The starting design was a nanobody (VHH) modelled against a bacterial DUF306 domain-containing protein, whose sequence here may cover only one domain.

Target: MKKLLAFGAASVAIFSGCSVANLSVDDLQNKEFTISSYETNGKTFESNTIKTSISFDNKDKRVFGVSGCNRFFGNYKDQGDSIKIEDNLASTKMLCDQESMKFEDNFLRYFNGDFQITSDDNGIILENKKMKVYLK

Starting nanobody: EVQLVESGGGVVQPGRSLRLSCAASGFTLSDSEMHWVRQAPGKGLEWIGNIDKGGTPDYNPSLKSLVTISRDDSTNTLYLQMNSLRAEDTAIYYCARFSDEPGKKWTLYWGKGTLVTVSS

Co-folded model of the target and the binder:
């Protein structure tokens, strides 16, 4: 009388090599980041060759940079483990190519409100319920 | 050391004109893109205009008829001329420098601002 022994299937544990850390506003200070990509409304916008930058000044709580074509300027509030980007970012009014303008217009439209600050192996992530921004 | 110092603010009656100055040190104005920005009480920042390295101004379309940006390279001073002032022009006025110098971590320098109050 033969008992069939079930083969022990080795479970392969798939480890994601990604680690996500919670950061604070202090981790954004005195650095110039590139906006590498952002996600809104289920769409991803990549900067690729589009010129971008973003910086956070602790002295006057300013956020500023280049959003694709234009300079932008605004205020933020430090909430510790989150950063509040205030509405009414100002920008210059230059016209550039359509790809740069599309990237910029959508970025500036959604870049407001309270963002959680995290990082992974690729850089810093700002995320709220409507937008996720990847900084390098 | 880069410094920007705005001056010329104060209380002024509606309908009058006012010229603001921004004294720059630590860099040559004509080597930089220079901006005027304001913030009215309880409001966000508003871009007024800029002057590029070649001395060509560009303006916020909503303010274009009321303002003139110029600079004097011999005194390293940026100017904002404002005409026909209205109560809604009450704000703190800032000059700002965008720099793209290689290896620098800061790309924006701000002055402390100068307050303009337009009041009867």

Residues are numbered sequentially along each chain, without an antibody numbering scheme. The nanobody lay against the target's strands and adjoining loops, using its framework as well as CDR1 and CDR3. Its His35, Leu45, Trp47, Phe98, Leu108 and Trp110 gathered around target Phe73, while its Glu33 formed a salt bridge with target Arg71. All structures and binding changes were computed rather than measured, and reflect how a structure prediction model judged each variant's interface. Each step was made from, and compared with, the best design so far, called the reference.

The first step was H35W+F98K. Binder His35, in CDR1, rested on target Phe73, and binder Phe98, in CDR3, touched both Arg71 and Phe73. Predicted affinity decreased sharply, and the variant could not be placed reliably. Lysine may have been repelled by the arginine, or tryptophan may have crowded the site, but the two effects could not be separated.

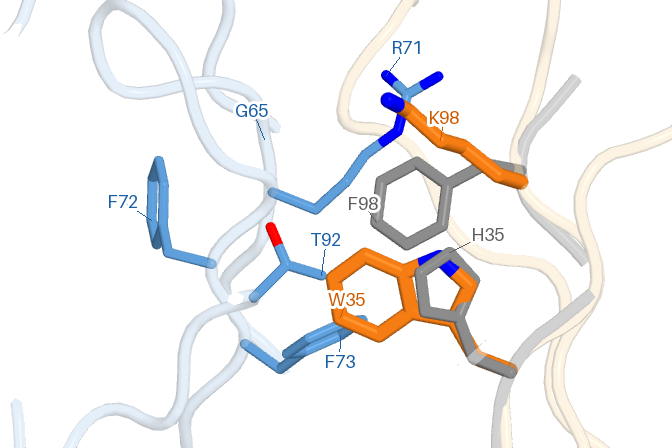
H35W+F98K laid onto the reference pose near target Arg71 and Phe73, with old side chains in gray, new ones in orange and target residues in blue. Each close-up shows one of several predicted models, with close polar atoms joined by dashes; some don't hold up in repeat predictions, and the text doesn't count them.

E33D shortened the CDR1 glutamate that lay along target Arg71 and paired with its charge. The mutation was predicted to destabilize the complex. No dependable pose emerged, but since aspartate keeps the charge, the result suggested that reach also mattered.

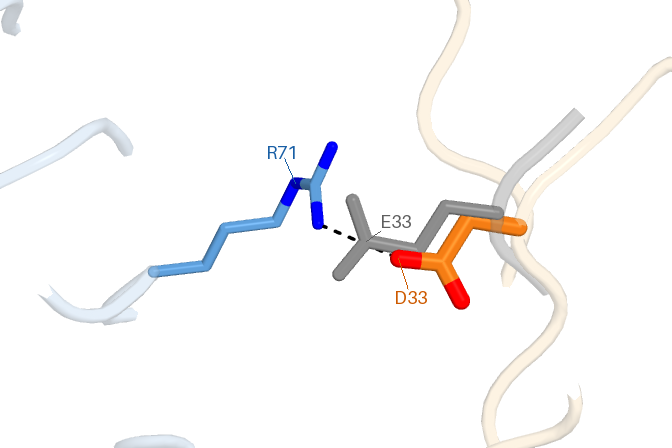
E33D beside target Arg71.

E33W+K105Y replaced the same glutamate along with CDR3 Lys105, which only grazed target Asn30, Lys31 and Glu32. A large decrease in predicted affinity followed, and the binding mode was uncertain. Removing the acidic partner of Arg71 was a plausible cause, although the tyrosine could have contributed.

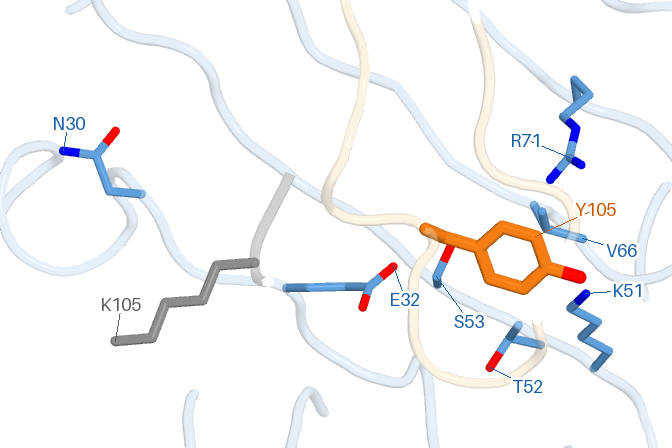
K105Y laid onto the reference pose, with target residues including Asn30, Glu32 and Lys51.

F98I exchanged the binder's aromatic ring against target Arg71 and Phe73 for a branched aliphatic group. Predicted affinity was essentially unchanged. Isoleucine kept both contacts, suggesting that another sizeable hydrophobic residue could serve. Binder Leu45, Asp100 and Lys105 gained polar interactions with target Asn88, Arg71 and Asn30, respectively, without net benefit, and the starting design remained the reference.

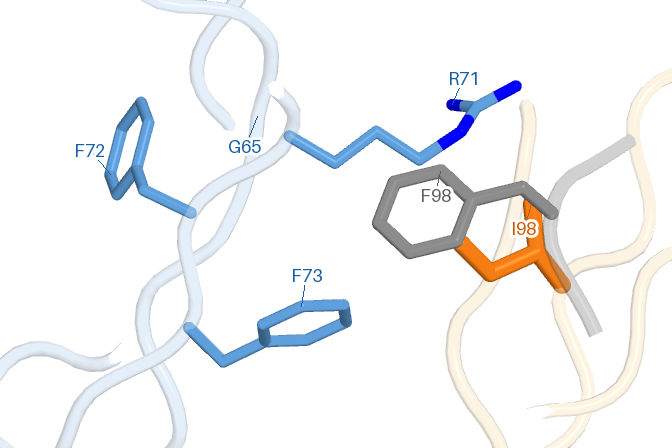
F98I with target Gly65, Arg71, Phe72 and Phe73.

F98H offered the same two target residues a smaller, more polar ring. This was predicted to destabilize the complex greatly, and left no trustworthy pose to inspect. Taken with the isoleucine result, it implied that nonpolar surface mattered more here than aromaticity alone.

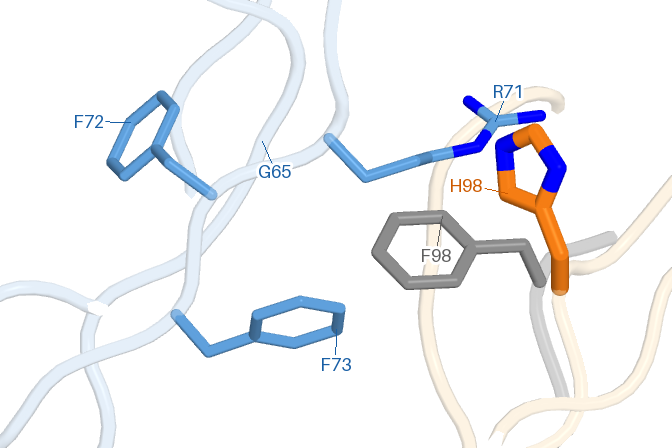
F98H laid onto the reference pose near target Arg71 and Phe73.

L108M altered a CDR3 leucine seated against target Phe64 and Phe73. Predicted affinity increased, and the variant became the reference. Methionine touched the same two rings, while binder Trp106 gained contact with target Lys51 and binder His35 lost contact with Phe73. The flexible, unbranched side chain may have fitted the aromatic surface better, though its unchanged partners offered no clear explanation.

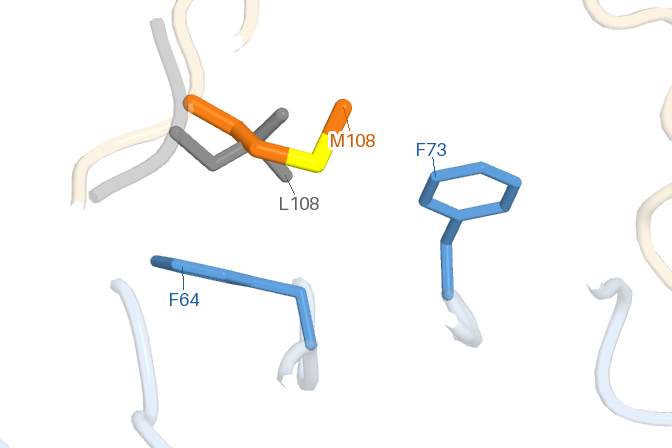
L108M against target Phe64 and Phe73.

In the new reference, binder Phe98 leaned only on target Arg71, and F98S replaced its ring with a small hydroxyl group. Predicted affinity decreased steeply. Serine still touched Arg71 and even hydrogen bonded to it, and binder Trp106 reached target Gly65, but binder Glu33 lost its packing against the arginine. A new hydrogen bond apparently could not repay the loss of hydrophobic bulk.

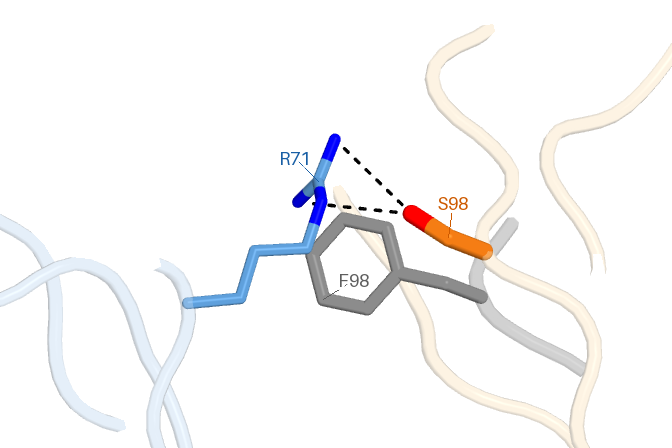
F98S beside target Arg71.

F98Y kept the ring that met target Arg71 and added a hydroxyl at its tip. The prediction was a less stable complex, though the penalty was milder than for serine. Tyrosine retained the arginine contact and gained no others, so its hydroxyl may have been partly buried without a partner.

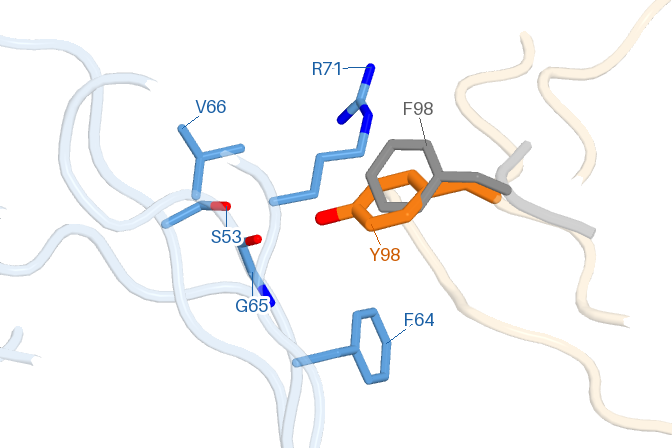
F98Y with target Ser53, Phe64, Gly65, Val66 and Arg71.

F98A trimmed the same side chain, next to target Arg71, to a methyl group. The decrease in predicted affinity was large, even though alanine still touched the arginine. Because alanine adds no polar group, lost volume was the likely cause.

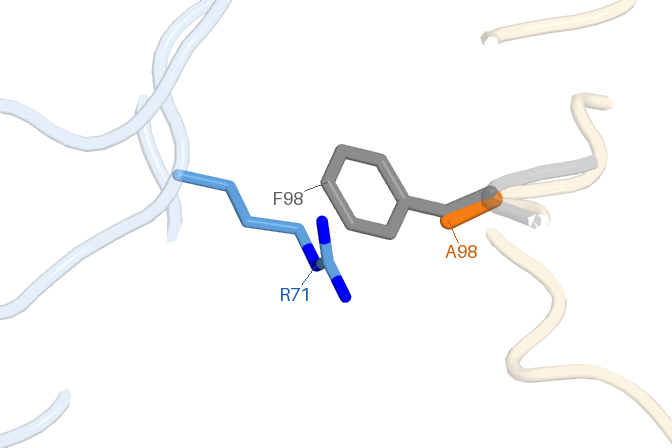
F98A beside target Arg71.

K105D reversed the charge of a CDR3 lysine that now rested against target Glu32. Predicted affinity stayed about level, and the mutation was not kept. Aspartate made only glancing contact with Glu32, and binder Trp106 parted from target Lys51. Despite its oppositely charged neighbour, the lysine seemed to contribute little, perhaps because water screened the charges.

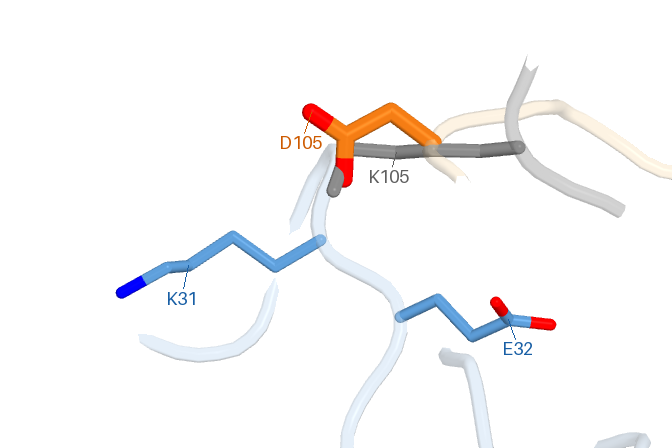
K105D near target Lys31 and Glu32.

F98W enlarged the binder's ring beside target Arg71 to an indole. It was predicted to stabilize the complex strongly, and F98W+L108M became the reference. Tryptophan held on to Arg71 and extended across target Phe64, Gly65 and Val66, while binder Trp106 shifted from target Lys51 to Ser53. Glycine lacks a side chain and can leave a shallow hollow on a strand, which the broad indole probably covered better than phenylalanine had.

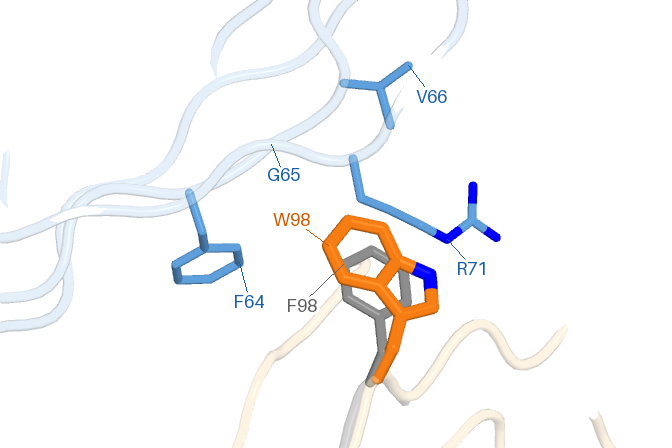
F98W with target Phe64, Gly65, Val66 and Arg71.

E33D was then made in this background, where binder Glu33 still had both packing and a salt bridge with target Arg71. Predicted affinity decreased markedly. Aspartate preserved the salt bridge but lost the packing, supporting the inference that glutamate's extra methylene helped it fit against the arginine.

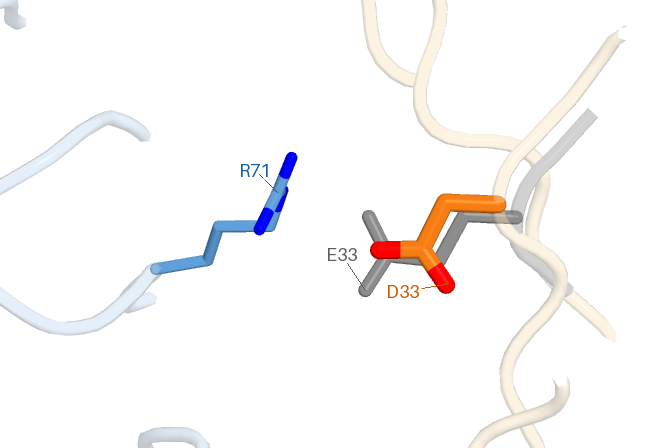
E33D and target Arg71.

W98E put an acid in place of the binder indole that spanned target Phe64, Gly65, Val66 and Arg71. The complex was predicted to be much less stable. Glutamate touched Arg71 and formed a salt bridge with it, but gave up the other partners. Binder Trp106 also moved against the arginine, while binder Glu33 lost its packing there. Charge pairing seemed a poor substitute for broad nonpolar contact.

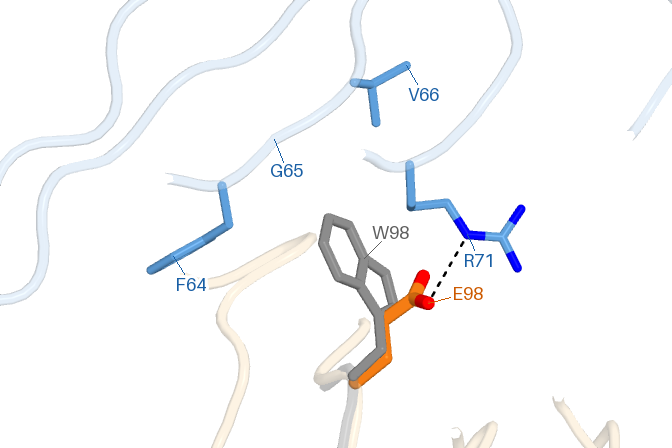
W98E with target Phe64, Gly65, Val66 and Arg71.

E33K turned the binder's acidic partner of target Arg71 into a base. Predicted affinity decreased greatly, and the nanobody had no well-defined placement. Exchanging a salt bridge for two neighbouring positive charges was the probable reason.

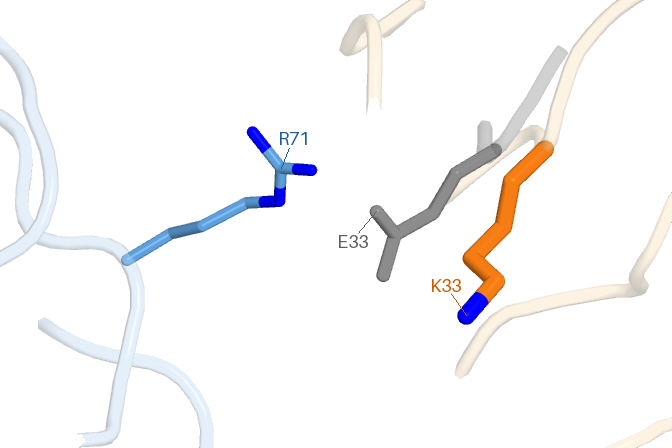
E33K beside target Arg71.

W106I+T107S changed adjacent CDR3 residues. Trp106 lay against target Ser53 and Val66, whereas Thr107 merely brushed target Phe64. Together the mutations increased predicted affinity, and both entered the reference. Ile106 settled against target Glu32 and Phe64 and made a backbone hydrogen bond to Glu32, while Ser107 remained peripheral. Binder Asp100 gained a salt bridge with target Lys51, and binder Gln39 lost a hydrogen bond to target Asn75. The smaller side chains may have let the loop seat itself better, but neither mutation could be credited alone.

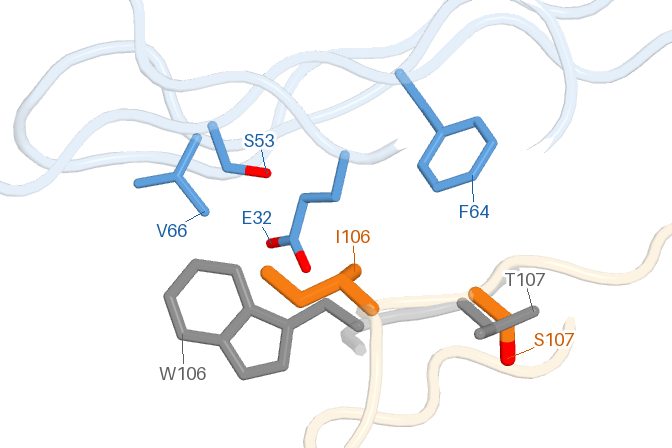
W106I+T107S with target Glu32, Ser53, Phe64 and Val66.

K104E+I106L reversed the charge of a CDR3 lysine that scarcely reached target Glu32, and replaced the isoleucine against Glu32 and Phe64 with its isomer. There was no appreciable change in predicted affinity, so the reference stood. Glu104 had no persistent target partner, and Leu106 kept the backbone hydrogen bond and the Phe64 contact but no longer packed against Glu32. Binder His35 regained target Phe73, and binder Gln39 and Leu45 engaged target Asn75. Meanwhile, binder Trp98 lost target Phe64 and binder Asp100 lost its salt bridge, so gains and losses may have cancelled.

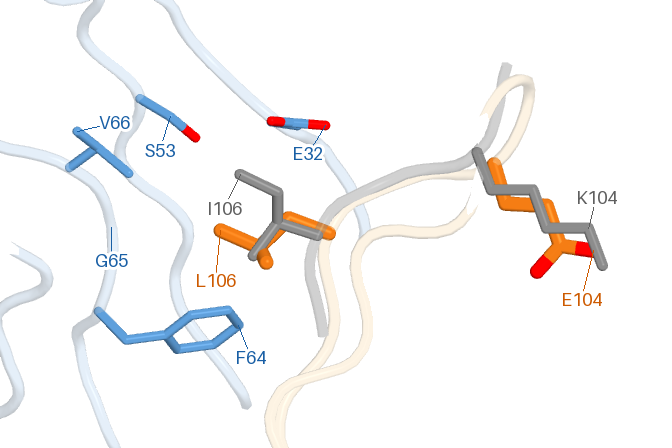
K104E+I106L with target residues including Glu32 and Phe64.

The best design overall was F98W+W106I+T107S+L108M, with a confidently modelled interface and much higher predicted affinity than the starting nanobody.

Final nanobody: EVQLVESGGGVVQPGRSLRLSCAASGFTLSDSEMHWVRQAPGKGLEWIGNIDKGGTPDYNPSLKSLVTISRDDSTNTLYLQMNSLRAEDTAIYYCARWSDEPGKKISMYWGKGTLVTVSS

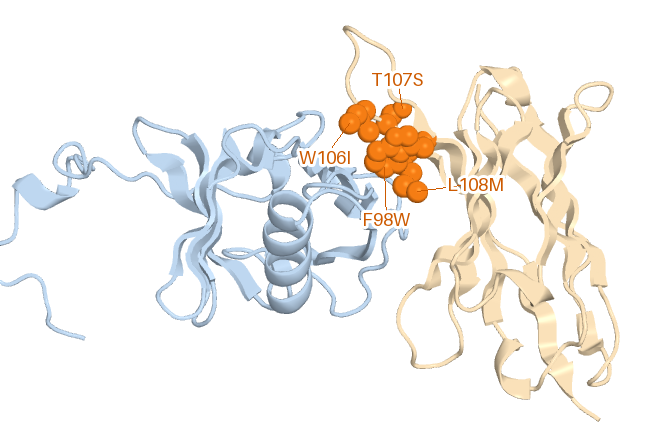
The whole final complex, with the target in pale blue, the binder in pale orange and side chains that differ from the start as orange spheres.

For this target, the predictions favor a binder that covers the aromatic surface of Phe64 and Phe73 and fits closely around Arg71. In the final model, framework Val37, Leu45, Trp47 and Trp110 surrounded target Phe73, with Trp47 and Pro61 also meeting the target loop at Lys93, although none of these positions was varied. At binder position 108, methionine was preferred to leucine against the two target rings. Position 33 did best with glutamate, which offered Arg71 both opposite charge and enough length to pack. Position 98 called for a large, mostly nonpolar side chain, above all tryptophan, which reached from Arg71 to the target strand around Gly65.

Elsewhere in CDR3, the predictions favor an aliphatic residue at 106 together with serine at 107, and variants with reversed charges at 104 or 105 made little difference. They argue against shortening Glu33 or reversing its charge, and against small, polar or charged residues at 98, even when these add a hydrogen bond or salt bridge.